The target was the transcription regulator PadR N-terminal domain-containing protein from Actinomycetota.

Target sequence (residues cited without a prefix): MRKTHSLVQVAAALMEQPTARQWGYDLSQRAGVRSGVLYPTLARMLDEGWLTDGWEDSAAVRGKKRPPRRYYELTEKGCAELGAVLEAARRDARFTGMIGRFA

Starting antibody Fv (heavy chain H:, light chain L:, each numbered sequentially): VH: EVQLLESGGGLVQPGGSLRLSCAASGFTNDNGFMSWVRQAPGKGLEWVSSIFLMFSSKYYADSVKGRFTISRDNSKNTLYLQMNSLRAEDTAVYYCARHEFGGSITELAFKVWGQGTTVTVSS VL: QAVLTQPASLSASPGASASLTCTLRSGISEIPNHIYWYQQKPGSPPQYLLRYESNSDKQQGSGVPSRFSGSKDASANAGILLISGLQSEDEADYYCMINESNSNVFGGGTKLTVL

Predicted starting complex, target first:
Amino acid sequence: MRKTHSLVQVAAALMEQPTARQWGYDLSQRAGVRSGVLYPTLARMLDEGWLTDGWEDSAAVRGKKRPPRRYYELTEKGCAELGAVLEAARRDARFTGMIGRFA
Amino acid sequence: EVQLLESGGGLVQPGGSLRLSCAASGFTNDNGFMSWVRQAPGKGLEWVSSIFLMFSSKYYADSVKGRFTISRDNSKNTLYLQMNSLRAEDTAVYYCARHEFGGSITELAFKVWGQGTTVTVSS
Amino acid sequence: QAVLTQPASLSASPGASASLTCTLRSGISEIPNHIYWYQQKPGSPPQYLLRYESNSDKQQGSGVPSRFSGSKDASANAGILLISGLQSEDEADYYCMINESNSNVFGGGTKLTVL
Repeated sequence: MRKTHSLVQVAAALMEQPTARQWGYDLSQRAGVRSGVLYPTLARMLDEGWLTDGWEDSAAVRGKKRPPRRYYELTEKGCAELGAVLEAARRDARFTGMIGRFA
Repeated sequence: EVQLLESGGGLVQPGGSLRLSCAASGFTNDNGFMSWVRQAPGKGLEWVSSIFLMFSSKYYADSVKGRFTISRDNSKNTLYLQMNSLRAEDTAVYYCARHEFGGSITELAFKVWGQGTTVTVSS
Repeated sequence: QAVLTQPASLSASPGASASLTCTLRSGISEIPNHIYWYQQKPGSPPQYLLRYESNSDKQQGSGVPSRFSGSKDASANAGILLISGLQSEDEADYYCMINESNSNVFGGGTKLTVL
């Protein structure tokens, strides 16, 4: 997948919490990208097998007065690929200052 | 079969330092997490720190942040916990634990545990 | 930070069932994904029992008998470990755990006595 500013931002957000179930709205805010950029990026990551997705079980949200949410989870491949994206970005002047203090 | 063996525990005075080691055998992989979990005498389990082996991403409980450092030596397949500025409340059995190789990264269970090493912080 | 609360102790008879609860009390509004369960016997390290998110997304630990099962009560914001057909070897401490962001949170543990 080609490295872009948006890819690096989304990768950094995902890798802040690599084992967590990730929600689109929270990712948009943490990555600093709007939904029109976020969801196409996530769709490409799904196509590459870097993420899996799913929906909250209706039983898990019973009594919460809200609908089930779509979530994303990193795969083993996704962690390797996104980690490589971030490592390369640390050496690249185009992305200076974007790579957070995660880890 | 994966096995974990902790060492480096002992008696230390408050404000002192100690370095724990966890030797891992039965696998050579860069995937997954290794963690330190402690248990004070007669108390429950408390997560201390984790390292994501693939990228050496490090995570700490608030109670130890700034005092403890998790690290590993890739060449020796060994996990470390450097403990500084020790306090009486750090007295515990310290377990090394691992997410088993070949599982999904979304699987966060500590499936493999060492036998523990005892740290006593006493004045 | 999230806080998981477990009853300190629970007693049940051999052959009966025990229902061990793990309730999210503070820090976050809901259990974010799986609830993990561990068994610890005196003098030994903990052992992984199972994880539960839903009936379609759960896992039994290796060698763990099917009489151990997990569930959730979403309205109570709680996980439940059910042990049916209790045996004397089930007497142990039981811990729940969740992953919250970059940390792991254990409950305080329940001592199960089989009388």

All structures and outcomes described here were computed rather than measured, and real binding may differ.

The first step combined H:F55S in CDR-H2 with L:E53Q in CDR-L2, and predicted affinity declined from that of the starting design. Neither design could be placed reliably on the target, so no contact explained the decline. One replacement removed an aromatic ring and the other a negative charge; either loss could have mattered.

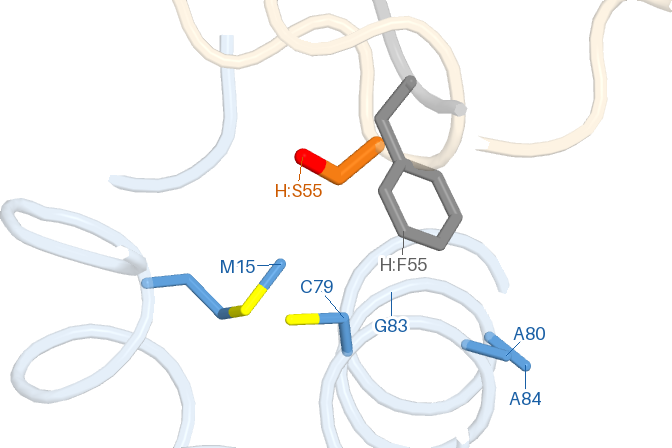
H:F55S is shown with the old side chain gray, the new one orange, and target residues M15, C79, A80, G83 and A84 blue. Each close-up shows one of several predicted models, with close polar atoms joined by dashes; the text goes by what most predictions agree on, which may be fewer bonds.

The second step made L:S101W and L:N102S in CDR-L3. By prediction, this variant may well have bound less tightly than the starting design. It added a bulky indole and shortened the neighbouring polar side chain, but with the binding geometry uncertain, neither could be blamed.

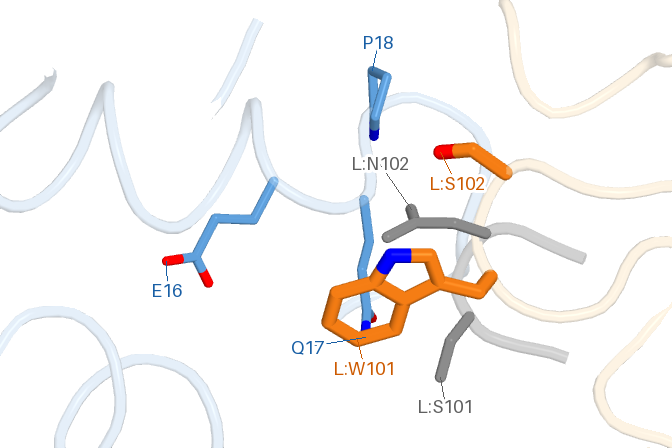
L:S101W and L:N102S are shown with target residues E16, Q17 and P18.

Next came L:E30D in CDR-L1 and L:N99S in CDR-L3, and the modelled binder was likely looser than the starting design. Both replacements shortened a polar side chain without altering its charge. Lost reach was a possible cause, although there was no dependable structure to support it.

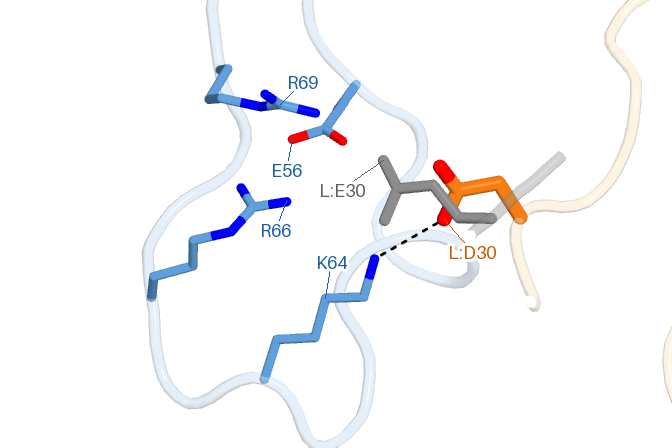
L:E30D is shown with target residues E56, K64, R66 and R69.

The single replacement L:S54D in CDR-L2 lowered predicted affinity relative to the starting design. A carboxylate is costlier to remove from water than a hydroxyl and can repel other acids, but the complex was too uncertain to show whether either effect applied.

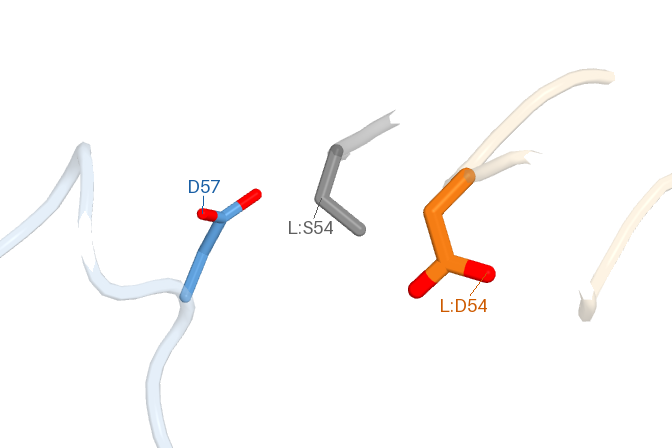
L:S54D is shown with target residue D57.

The fifth step paired H:F55W in CDR-H2 with L:N102Y in CDR-L3, and the variant was expected to bind less tightly than the starting design. Both side chains grew, and their contacts remained unresolved. Smaller and larger residues at H:55 had now each accompanied a decline, though neither had been tested alone.

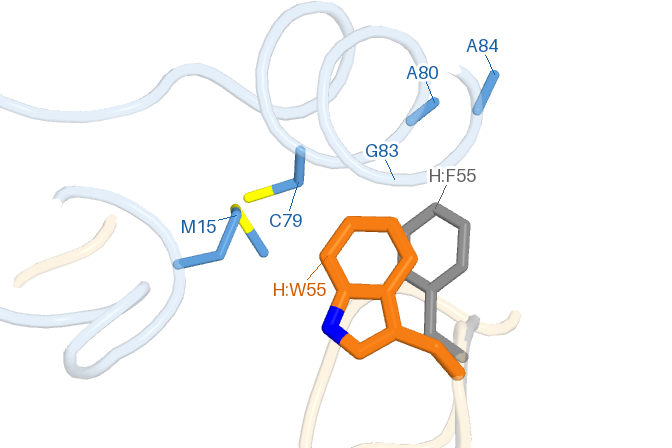
H:F55W is shown with target residues M15, C79, A80, G83 and A84.

With H:N31R in CDR-H1 and L:E30H in CDR-L1, computed binding was likely on par with that of the starting design. Adding an arginine and removing an acid made the loops more positive without settling the antibody into a defined position. The pair was not kept.

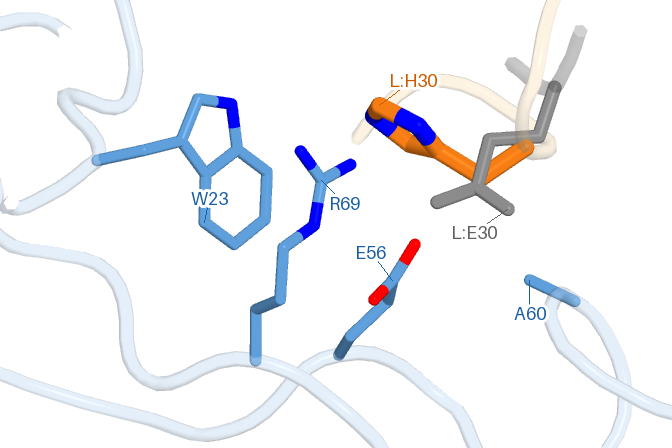
L:E30H is shown with target residues W23, E56, A60 and R69, the old binder superimposed on the new pose.

The seventh step, H:T106N in CDR-H3, brought a decline in predicted affinity from the starting design. Threonine offers a hydroxyl and a methyl group close to the backbone, whereas asparagine carries an amide farther out. The isolated change suggested that threonine's shape suited this position better, though no trustworthy contacts showed why.

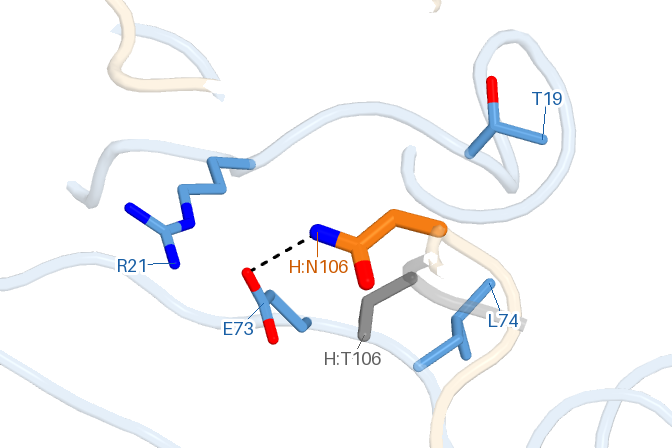
H:T106N is shown with target residues T19, R21, E73 and L74.

Taken alone, H:K58S in CDR-H2 gave a variant predicted to bind about as tightly as the starting design. The lysine's contacts were unknown, and the serine made no persistent contact with the target. The long, positive side chain therefore seemed dispensable, and the starting sequence remained the best design so far.

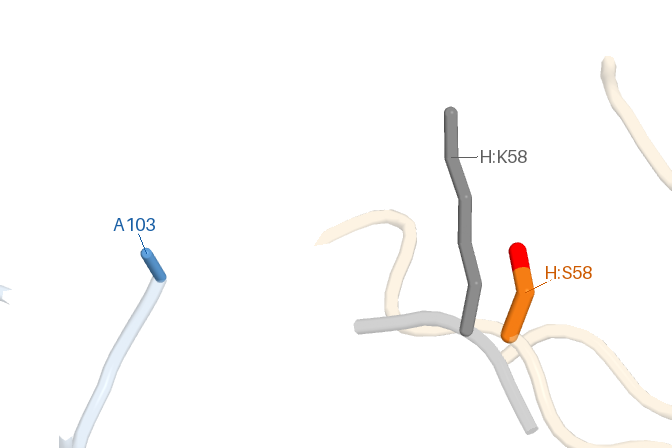
H:K58S is shown with target residue A103.

The ninth step made L:E53D in CDR-L2, and the modelled binder was likely tighter than the starting design. The glutamate version had lacked a reliable placement, whereas L:D53 formed a salt bridge with target R21. Aspartate keeps the charge but is one methylene shorter, so it may have held the carboxylate at a better distance, with less flexibility to lose on binding. This variant became the best design so far, and L:E53D was carried forward.

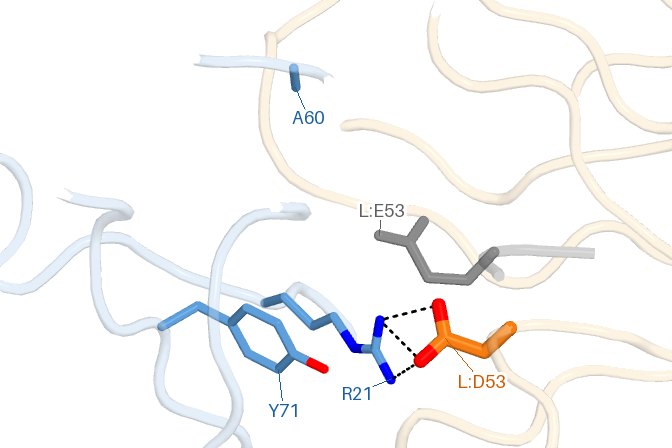
L:E53D is shown with target residues R21, A60 and Y71.

On that background, H:Y59H in CDR-H2 and H:G103Q in CDR-H3 produced no clear departure in predicted affinity from the best design so far. The tyrosine had only grazed P18, and the histidine found no regular partner. Position H:103 exchanged slight contact with T75 and E76 for equally slight contact with T52 and T75.

Elsewhere, H:M54 traded packing against A80 for E76, H:F55 traded G83 for P18, H:F52 lost C79, and H:S104 gained packing against E73. These gains and losses may have cancelled out. Neither replacement was retained.

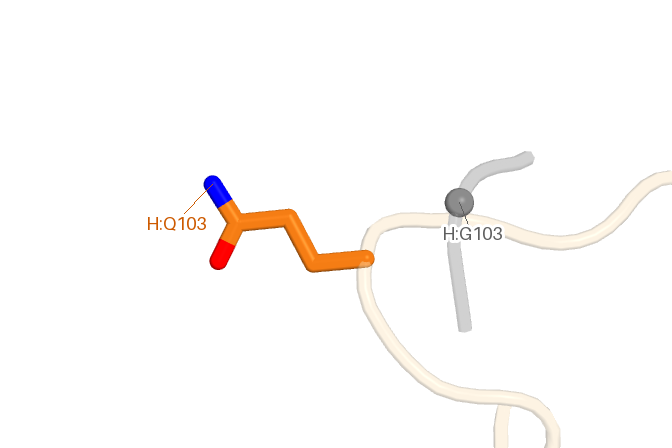
H:G103Q is shown, with no target residue near enough to be drawn.

The eleventh step combined H:Y59L in CDR-H2 with L:S101E in CDR-L3. According to the prediction, this variant may well have bound less tightly than the best design so far. The faint contacts of H:Y59 with P18 and L:S101 with Q17 disappeared, and neither new side chain engaged the target consistently. L:I31 also lost its packing against R21, Q22 and W23, while L:N33 came to rest against R21 and H:T106 against A20. These mixed changes pointed to no single cause, and the pair was set aside.

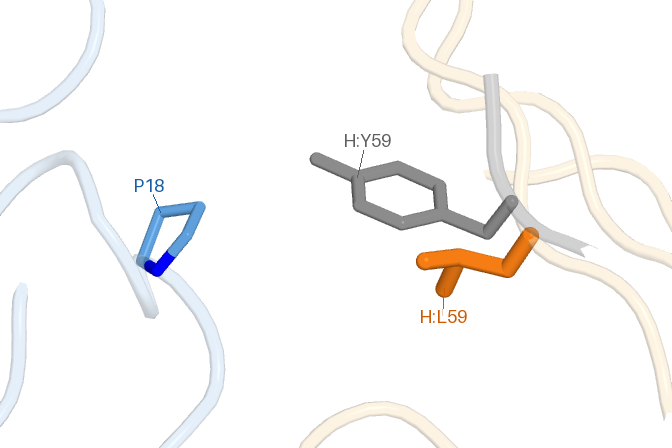
H:Y59L is shown with target residue P18.

The twelfth step placed H:G103K and H:I105L together in CDR-H3, and computed binding was likely far tighter than that of the best design so far. H:I105 had packed against P18, T19, L74 and C79, with a hydrogen bond between its backbone and that of L74. Leucine preserved all of this and added packing against T75 and E76. Because leucine branches one carbon farther from the backbone, it may have filled the site more completely. H:K103 merely brushed T52 and T75, much as the glycine had brushed T75 and E76.

H:S104 gained packing against E73 and L:N33 against R21, while L:I31 lost R21, Q22 and W23. Each of these shifts had appeared in one of the two preceding steps without a predicted benefit. The contacts thus hinted at a role for leucine, but no variant separated it from the lysine, which added charge and probably restricted the loop. Both were carried forward alongside L:E53D.

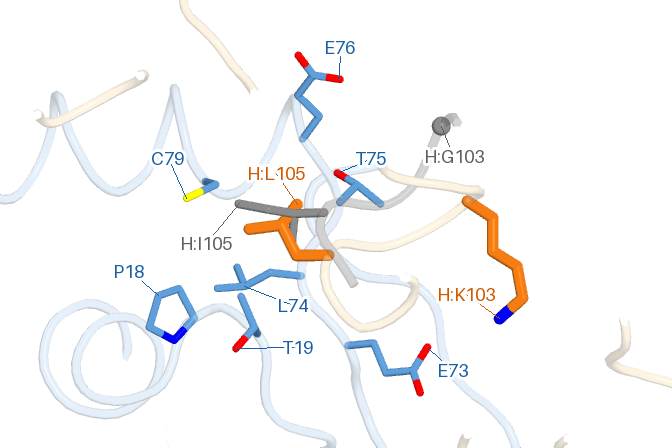
H:G103K and H:I105L are shown with target residues P18, T19, E73, L74, T75, E76 and C79.

Next, H:S57F in CDR-H2 and L:S101R in CDR-L3 lowered predicted affinity relative to the best design so far. H:S57 had made only glancing contact with A103, whereas the phenylalanine packed against M15, and L:N99 gained a hydrogen bond to T19. Neither serine nor arginine at L:101 held a lasting contact. These apparent gains did not explain the decline, and the pair was dropped.

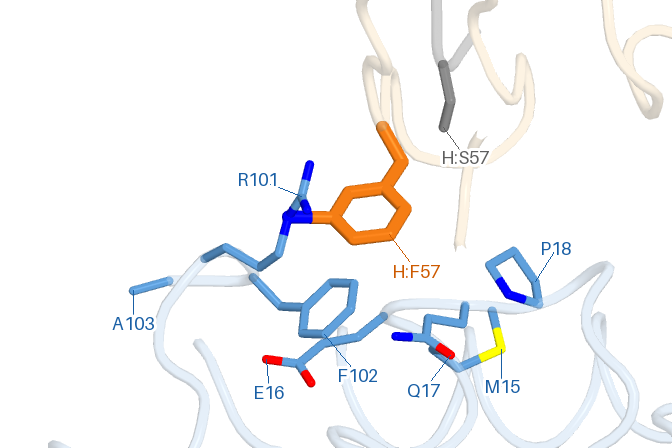
H:S57F is shown with target residues M15 to P18 and R101 to A103.

The fourteenth step paired H:S104V in CDR-H3 with L:P32D in CDR-L1, and the variant was expected to bind far less tightly than the best design so far. H:S104 had both packed against E73 and hydrogen-bonded to it. Valine lay against T52, E73 and L74 but had no hydroxyl to keep that bond. L:P32 had made no sustained contact, whereas the aspartate formed a salt bridge with R69 but also sat near the like charge of E56.

Elsewhere, H:F101 gained packing against T19 and L:I31 against E56 and A60, and L:E30 was no longer close to E56. However, H:L105 lost E76 and L:N33 lost R21. The missing hydrogen bond, the new repulsion or the loss of proline's rigidity could each have contributed, and neither replacement was kept.

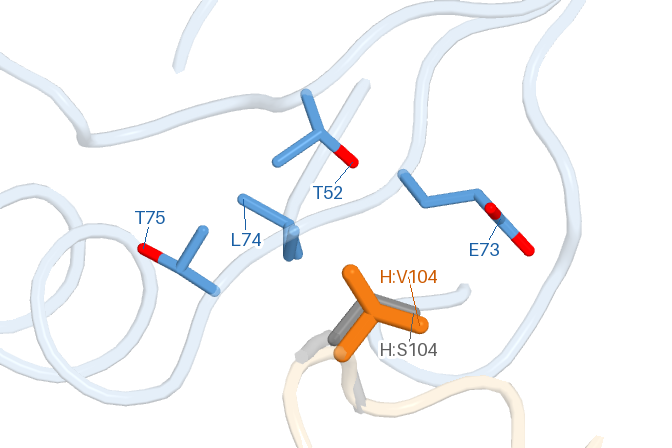
H:S104V is shown with target residues T52, E73, L74 and T75.

The best design overall carried L:E53D, H:G103K and H:I105L. It had a confidently modelled interface and was predicted to bind far better than the starting design.

Final sequence: VH: EVQLLESGGGLVQPGGSLRLSCAASGFTNDNGFMSWVRQAPGKGLEWVSSIFLMFSSKYYADSVKGRFTISRDNSKNTLYLQMNSLRAEDTAVYYCARHEFGKSLTELAFKVWGQGTTVTVSS VL: QAVLTQPASLSASPGASASLTCTLRSGISEIPNHIYWYQQKPGSPPQYLLRYDSNSDKQQGSGVPSRFSGSKDASANAGILLISGLQSEDEADYYCMINESNSNVFGGGTKLTVL

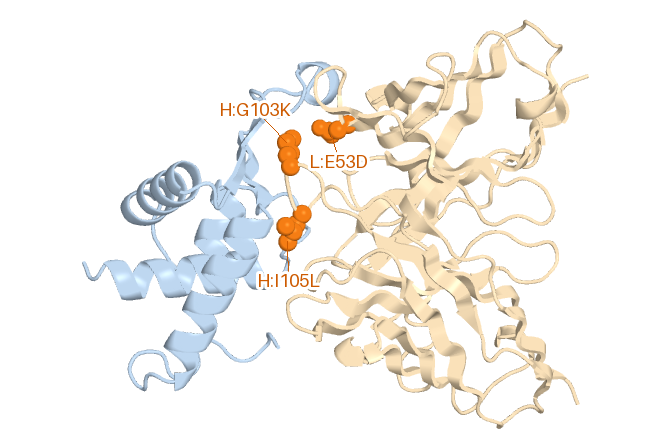
The whole final complex is shown with the target pale blue, the binder pale orange, and the side chains that differ from the start as orange spheres.

For this target, the predictions favored an interface centred on CDR-H3. Leucine at H:105, introduced with lysine at H:103, lay among P18, T19, L74 to E76 and C79. Beside it, the small hydroxyl side chains of H:S104 and H:T106 hydrogen-bonded to E73. In CDR-H2, hydrophobic H:F52, H:M54 and H:F55 together covered the helical surface of M15, C79, A80 and G83. H:F33 and H:L108 packed against T19, which hydrogen-bonded to L:N102, while E76 received packing from H:F101 and a hydrogen bond from H:N31. The light chain supplied acids for the target's basic residues: a short one at L:53 for R21, and L:E30 for K64, despite nearby E56.

The predictions argued against asparagine at H:106 and aspartate at L:54. Less certainly, since these changes came in pairs, they also argued against removing the hydroxyl at H:104 or replacing H:F55, L:P32 or L:N102. They favored keeping the hydrophobic patch and its neighbouring hydrogen bonds intact while adjusting side-chain length and shape, and extra contacts alone did not guarantee tighter predicted binding.